# Designing a minibinder for Corallococcus cytochrome c

The target is cytochrome c from Corallococcus, or possibly one domain of it.

Target sequence: MTSRWCLLSTLLLLCAPALAHAEDAAALWDKSCKNCHGPDGRAQTRMGQKESIPDMSRASWQKRESDAELRKVIANGSSHNPKMKAYKDRLTPEQMDALVGYIRTFKAKAKE

Starting binder sequence: VTAKEMDEFLAEVDYKNTDPDNLKMYLDLMEEMLPEMRNSDDPEARRAYEKAYREYQKRYRYYLRLKAAQ

Co-folded model of the target and the binder:
């Protein structure tokens, strides 16, 4: 009996949470964010244009907006636009953190 | 609001996979767009109004089911 197979299985399980986390963030985005912010964060939607929602894919926006500021807006909503509602009562802290990370991927998608 | 603009709007929102509060915001936006189509100087927009209104009713009915399940 060799324990090498158990170790390989454990490593694969550790990788699975990262993939599930990324998939969960995309699903959260699609359900709660995409219709205003767009599938790519560029806000090329009717609501995004009407409400002048910023293009998150721009490098300058990504640099200007800290993780803490993004997390706070997701949790508490925007003081600038009440249509950006608070999510702290509908999402776990881990889910809100996952959305911040997902927002950062929009810069990479725009370069491609 | 043109017929094309409404068609593009309807396609951009997957209402069966949308947070209920967000769906309500989109229903409110349709409520602003629909009178513009009905009263438009463009006959194509006026003809498209009835289809757009039926889509609004379908989405509103779905929203009410989501609210009832909360």
């Amino acid at each position: 009996m060799t324990s090498r197979w158990c170790l390989l299985s454990t490593l694969l399980l550790l990788c699975a949470p990262a993939l599930a986390h990324a998939e969960d963030a995309a699903a959260l985005w699609d359900k709660s964010c995409k219709n205003c912010h767009g599938p790519d964060g560029r806000a090329q939607t009717r609501m995004g244009q009407k409400e002048s929602i910023p293009d998150m894919s721009r490098a300058s926006w990504q640099k200007r907006e800290s993780d803490a500021e993004l997390r706070k807006v997701i949790a508490n909503g925007s003081s600038h636009n009440p249509k950006m509602k608070a999510y702290k009562d509908r999402l776990t802290p881990e889910q809100m953190d996952a959305l911040v990370g997902y927002i950062r991927t929009f810069k990479a998608k725009a370069k491609e | 609001v043109t017929a094309k603009e409404m068609d593009e709007f309807l396609a951009e929102v997957d209402y069966k996979n949308t947070d209920p509060d967000n769906l309500k915001m989109y229903l409110d936006l349709m409520e602003e767009m629909l009178p513009e189509m009905r009263n438009s100087d463009d006959p194509e927009a006026r003809r498209a109004y009835e289809k757009a209104y039926r889509e609004y009713q379908k989405r509103y009915r779905y929203y009410l089911r989501l609210k009832a399940a909360q």

Every complex here is a computed model, and every binding outcome is a prediction, not a measurement.

## Helix 2 and its neighbors

Q: What does N22M, in the binder's helix 2, do?

A: It gives a predicted loss in binding. Binder Asn22 hydrogen-bonds to the backbone of target Ser32, and with methionine the binder has no reliable placement. Methionine lacks the polar amide, which probably costs that bond. The starting design stays.

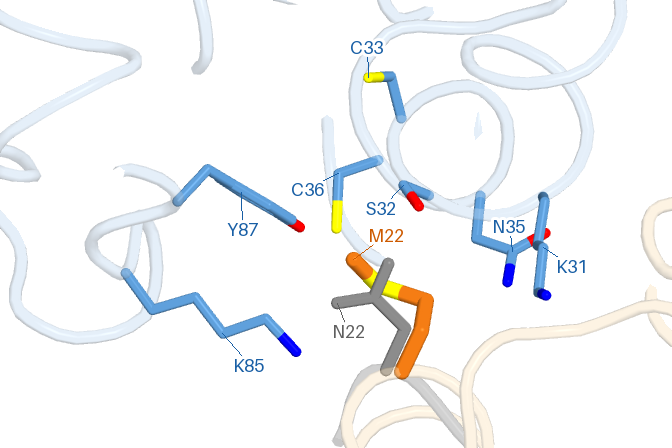
N22M near target Ser32 and Tyr87, with the old side chain gray, the new one orange and target residues blue. In every panel, a dashed line is a polar contact in that particular model; the discussion ignores those that don't recur across predictions.

Q: How does F9W in helix 1 fare with D21E in helix 2?

A: The pair is a predicted loss. Binder Phe9 originally rests against target Arg46, while binder Asp21 touches target Lys85 and forms a salt bridge with Arg90. Both replacements keep their chemical character but add size, which may spoil the fit. The new complex is uncertain, and neither can be blamed alone.

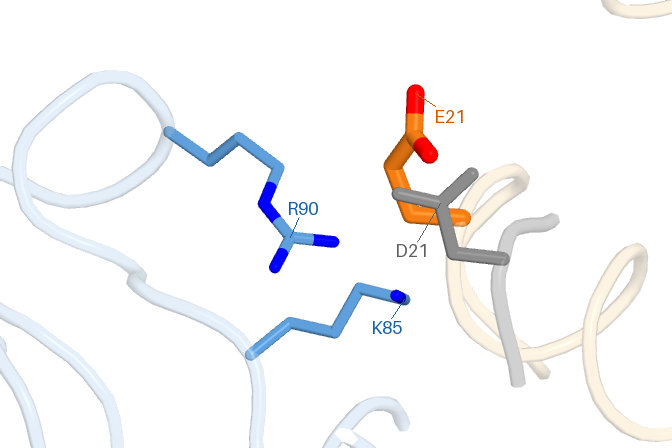
D21E beside target Lys85 and Arg90.

Q: What happens with N22W?

A: A large predicted loss follows, with no dependable binding position. Tryptophan's bulky ring probably cannot fit where the binder's small asparagine reaches the backbone of target Ser32.

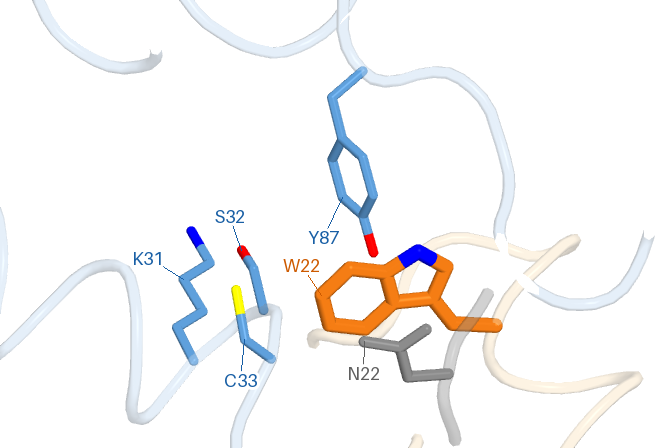
N22W near target Lys31, Ser32, Cys33 and Tyr87.

Q: What about E31L, farther along helix 2?

A: This is a predicted gain, and Leu31 is carried forward. Neither glutamate nor leucine here makes steady contact with the target, but binder Asn22 acquires a hydrogen bond to target Tyr87. The effect may be indirect: leucine favors helices and could steady this one.

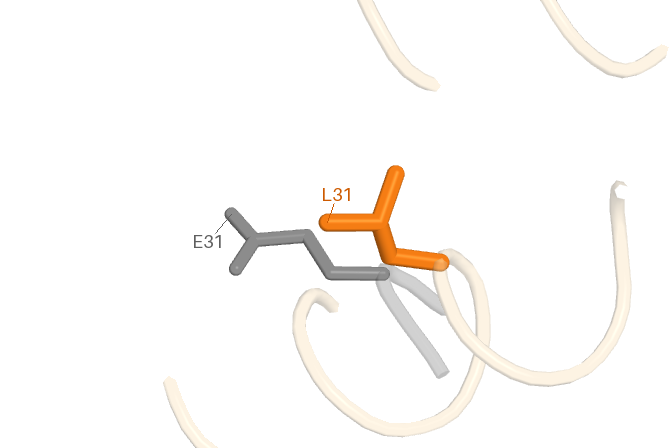
E31L, with no target residue close enough to be drawn.

## The surface facing target Thr45 to Lys50

Q: What comes of F9Y and E12L in helix 1, with L29Y in helix 2?

A: Together they bring a predicted loss against the best design so far. Binder Tyr9 still lies against target Arg46. Binder Leu12 keeps the contact with target Thr45 and adds Asn35, but cannot make glutamate's hydrogen bond to the Arg46 backbone. Binder Leu29 touches target Arg46, Met47 and Lys50; tyrosine gives up Arg46 and adds hydrogen bonds to target Glu51 and Lys83.

Other contacts appear, including a salt bridge from binder Glu36 to target Arg46, while binder Thr18 loses its hydrogen bond to target Asn35. The new contacts apparently do not repay what is lost.

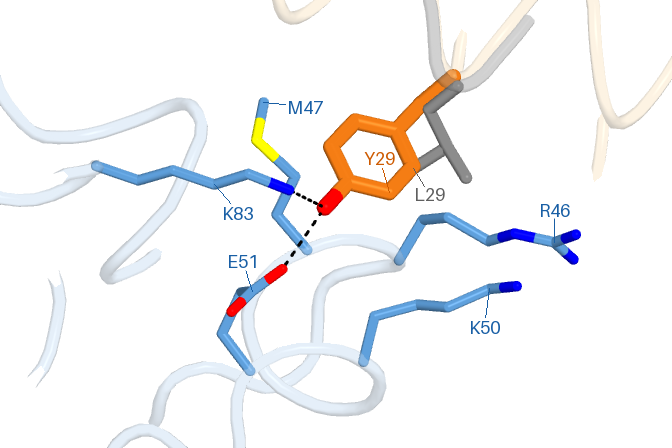
L29Y among target Arg46, Met47, Lys50, Glu51 and Lys83.

Q: How does a design with E12H, N22W and E32W compare?

A: It shows a large predicted loss and cannot be placed reliably. Beforehand, binder Glu12 bonds to the backbone of target Arg46, binder Asn22 to target Ser32 and Tyr87, and binder Glu32 forms a salt bridge with target Lys50. N22W is already costly alone, and removing the negative charges may add to that.

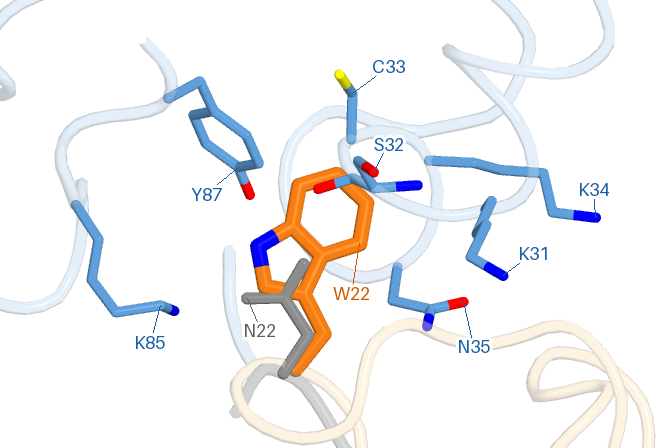
N22W laid onto the earlier design's pose, near target Ser32, Asn35 and Tyr87.

Q: What if E12R is joined by V13K and D14S in the following loop?

A: The predicted loss is large, and the binding geometry is unresolved. Binder Glu12 normally meets target Thr45 and Arg46, binder Val13 touches target Asn35, and binder Asp14 has no steady partner. Each replacement makes this stretch more positive, so repulsion from target Arg46 is plausible.

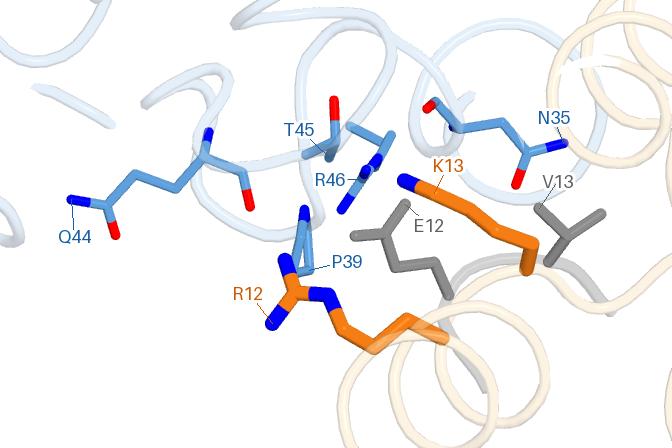
E12R and V13K laid onto the earlier design's pose, near target Asn35, Thr45 and Arg46.

Q: And E12R with E32K?

A: This also produces a large predicted loss, without a trustworthy complex. The binder's glutamates meet the backbone of target Arg46 and the charge of target Lys50. Reversing both would put like charges together, though their separate costs are unknown.

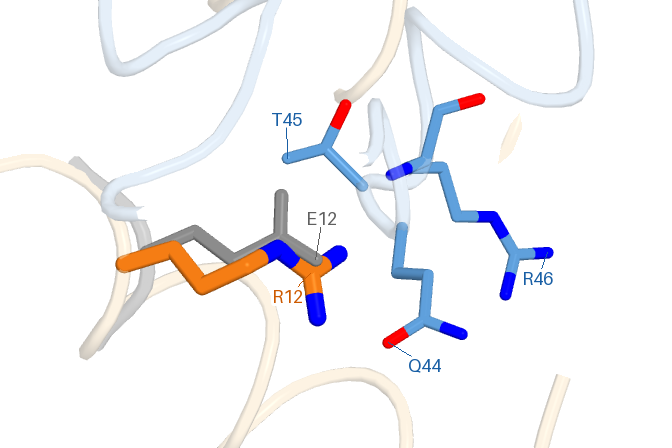
E12R laid onto the earlier design's pose, beside target Gln44, Thr45 and Arg46.

Q: What do E5K and E12I in helix 1 do alongside D19N in the loop?

A: They lead to a large predicted loss. Binder Glu5 only grazes target Arg46, whereas binder Asp19 has a backbone hydrogen bond with target Lys31 and a salt bridge with Arg90. The new contacts are uncertain, but asparagine lacks the charge for that bridge, and isoleucine cannot reproduce the side-chain hydrogen bonding of binder Glu12. Either could contribute, as could the added lysine.

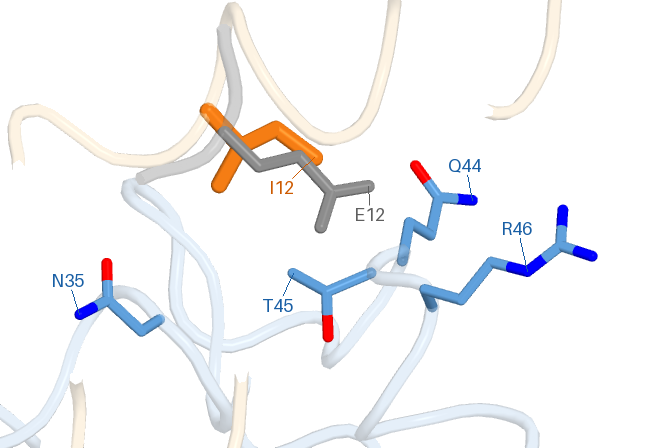
E12I laid onto the earlier design's pose, near target Asn35, Thr45 and Arg46.

Q: How do E12H and L29W fare together?

A: The result is a large predicted loss, with no settled arrangement. Tryptophan may crowd the spot where binder Leu29 meets target Arg46, Met47 and Lys50, and histidine may miss glutamate's bond to the Arg46 backbone. This design cannot separate those explanations.

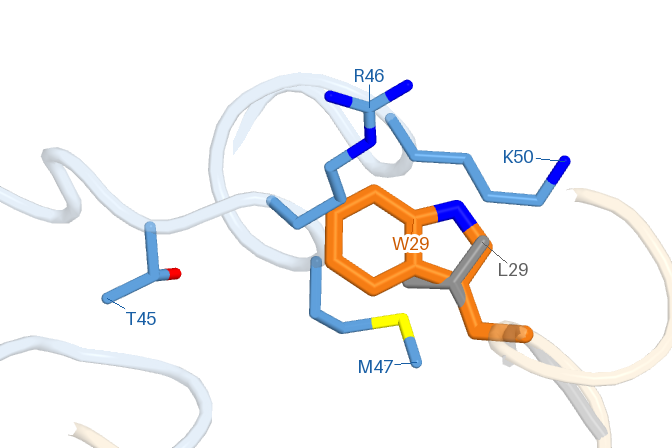
L29W laid onto the earlier design's pose, beside target Arg46, Met47 and Lys50.

Q: What does L29S do alone?

A: It causes a large predicted loss, leaving the binder's position in doubt. Leucine offers a nonpolar surface to target Met47 and the long side chains of Arg46 and Lys50. Serine is short and polar, so the result suggests that this hydrophobic packing matters.

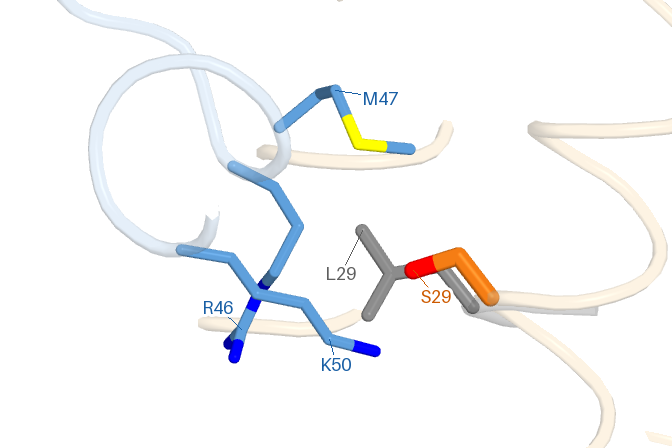
L29S facing target Arg46, Met47 and Lys50.

## Along helix 2 and its preceding loop

Q: What is the effect of Y26V, in the middle of helix 2?

A: A predicted gain makes this the best design so far. Binder Tyr26 touches target Asn35, Cys36 and Met47 in the starting complex, but has no steady contact in the design carrying Leu31. Valine sits against target Asn35, and a side chain smaller than tyrosine may be easier to accommodate.

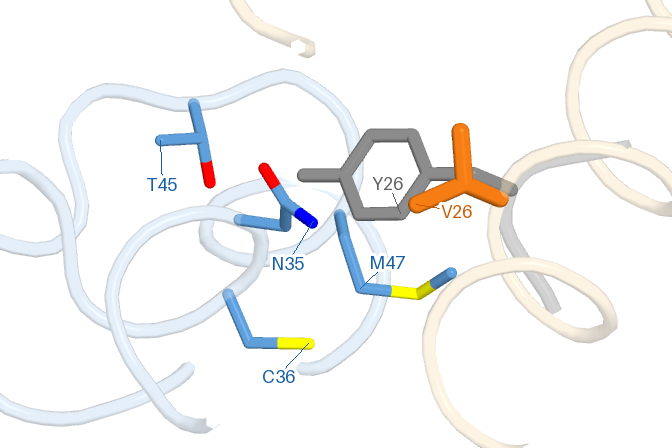
Y26V near target Asn35, Cys36, Thr45 and Met47.

Q: What follows from N22L, M25D and M33Q, all in helix 2?

A: The design suffers a large predicted loss and has no convincing placement. Leucine lacks the polar group that binder Asn22 offers target Ser32 and Tyr87. Binder Met25 and Met33 lie against target Lys83 and Arg46 respectively, and polar replacements may weaken that packing. No single cause is isolated.

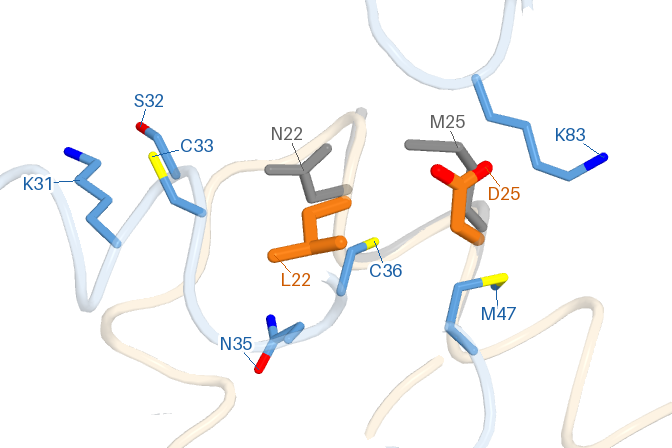
N22L and M25D laid onto the earlier design's pose, near target Ser32, Met47 and Lys83.

Q: What about P20A and P35E in helix 2, with Y53K in helix 3?

A: These yield a predicted gain, and all are kept. Binder Pro20 only brushes target Arg90; the other old residues and all the new ones lack steady target contacts. Elsewhere, binder Asp19 gains a hydrogen bond to target Ser32, and binder Asn22 settles against that serine. Removing prolines may help the helix form, but no one replacement can take the credit.

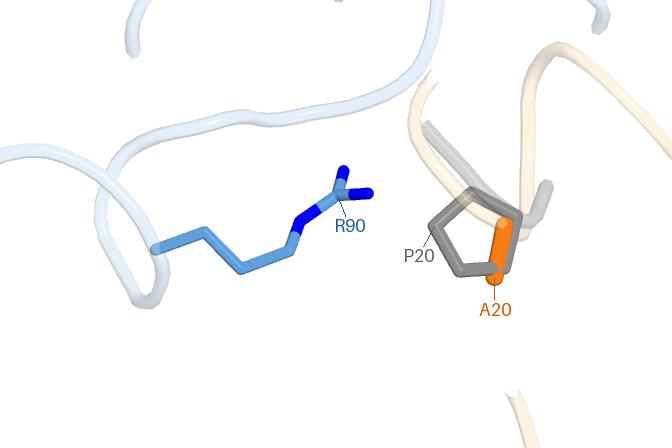
P20A near target Arg90.

Q: How does D19Y in the loop affect the design?

A: It brings a large predicted loss, and the docking becomes unreliable. Binder Asp19 lies against target Lys31, bonds to it backbone to backbone, and hydrogen-bonds to target Ser32. Tyrosine's ring is probably too bulky for this close approach.

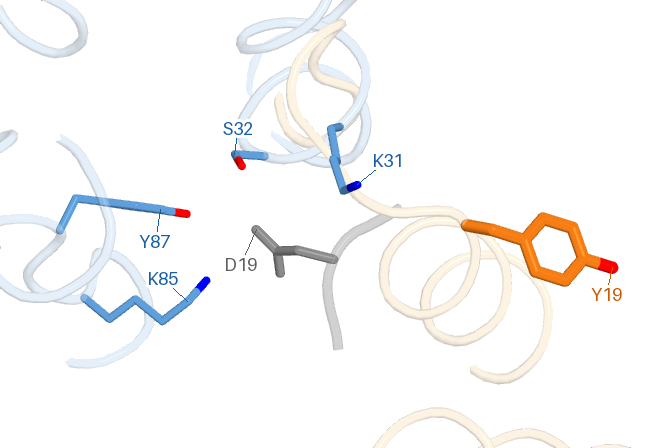
D19Y laid onto the earlier design's pose, near target Lys31, Ser32, Lys85 and Tyr87.

Q: What does M33W do in helix 2?

A: The outcome is a large predicted loss. Tryptophan touches target Arg46, as methionine does, but binder Val26 loses its contact with target Asn35. The rigid ring may shift how the helix sits, so keeping a local contact need not preserve the wider fit.

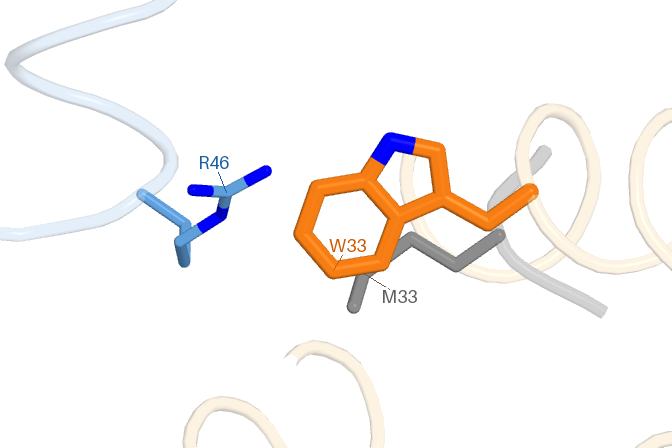
M33W beside target Arg46.

## The contacts around target Ser32 and Arg46

Q: What happens when E12Y, D21K and N22G are combined?

A: A large predicted loss results, with no clear binding mode. Lysine puts a positive charge where binder Asp21 pairs with target Arg90 and touches Lys85. Glycine removes the side chain facing target Ser32 and Tyr87, and tyrosine replaces the glutamate bonded to target Arg46. Any of these could contribute.

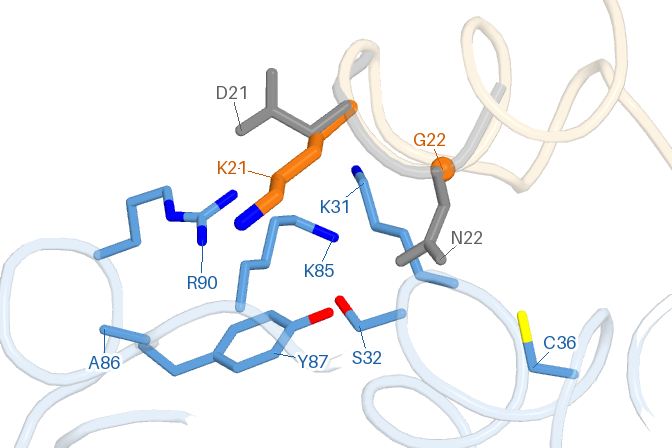
N22G and D21K laid onto the earlier design's pose, near target Ser32, Lys85, Tyr87 and Arg90.

Q: How do N22S and V26H fare in helix 2?

A: They give a predicted gain, and both are carried forward. Binder Ser22 keeps the hydrogen bond to the backbone of target Ser32, but loses asparagine's packing there and its bond to target Tyr87. Binder His26 gives up valine's contact with target Asn35 and finds no steady substitute. The contacts do not explain the gain, and neither replacement is tested alone.

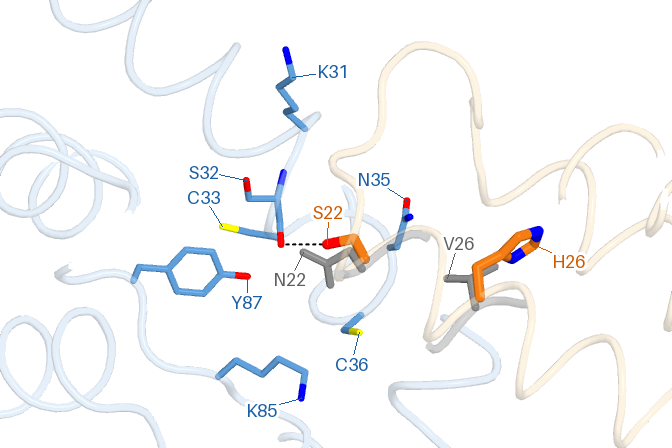
N22S and V26H near target Ser32, Asn35, Cys36 and Tyr87.

Q: What does F9H do in helix 1?

A: It produces a large predicted loss and is not kept. Both rings rest against target Arg46, so the contacts alone give no reason. Histidine is smaller and more polar, and may pack less well against the arginine or within the binder.

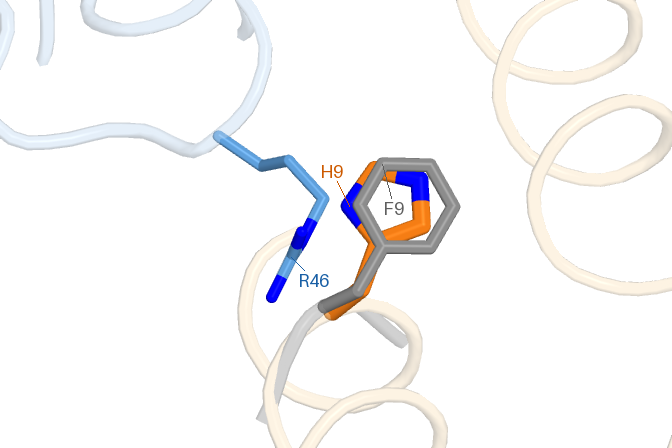
F9H beside target Arg46.

## The whole interface

The best design overall carries P20A, N22S, Y26H, E31L, P35E and Y53K. It shows a large predicted gain over the start, and its interface is modeled with confidence.

Final binder sequence: VTAKEMDEFLAEVDYKNTDADSLKMHLDLMLEMLEEMRNSDDPEARRAYEKAKREYQKRYRYYLRLKAAQ

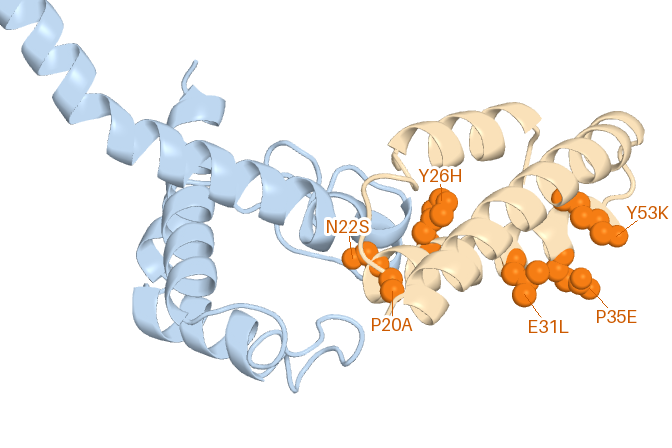
The final complex, with the target pale blue, the binder pale orange and side chains that differ from the start as orange spheres.

Around target Arg46, Met47 and Lys50, the predictions favor nonpolar packing from binder Phe9, Leu29 and Met33, with binder Met25 against target Lys83. Both size and chemistry appear to count, since F9H, L29S and M33W each bring a large predicted loss alone.

The favored designs also keep their acidic residues: binder Glu12 at the backbone of target Arg46, Asp19 at target Lys31 and Ser32, Asp21 at target Arg90, and Glu32 at target Lys50. Only Asp19 is replaced alone, so support for the others is less direct. Binder Val13 stays against target Asn35, and binder position 22 does best with a small polar side chain, asparagine or serine, that reaches the backbone of target Ser32.

The predicted gains come mostly from positions with little steady target contact, including the prolines of helix 2. The predictions therefore favor adjusting those supporting positions while preserving the main contacts, and avoiding positive charges in place of the interface acids, bulky rings at binder positions 19, 22 and 33, and small polar residues in the nonpolar patch.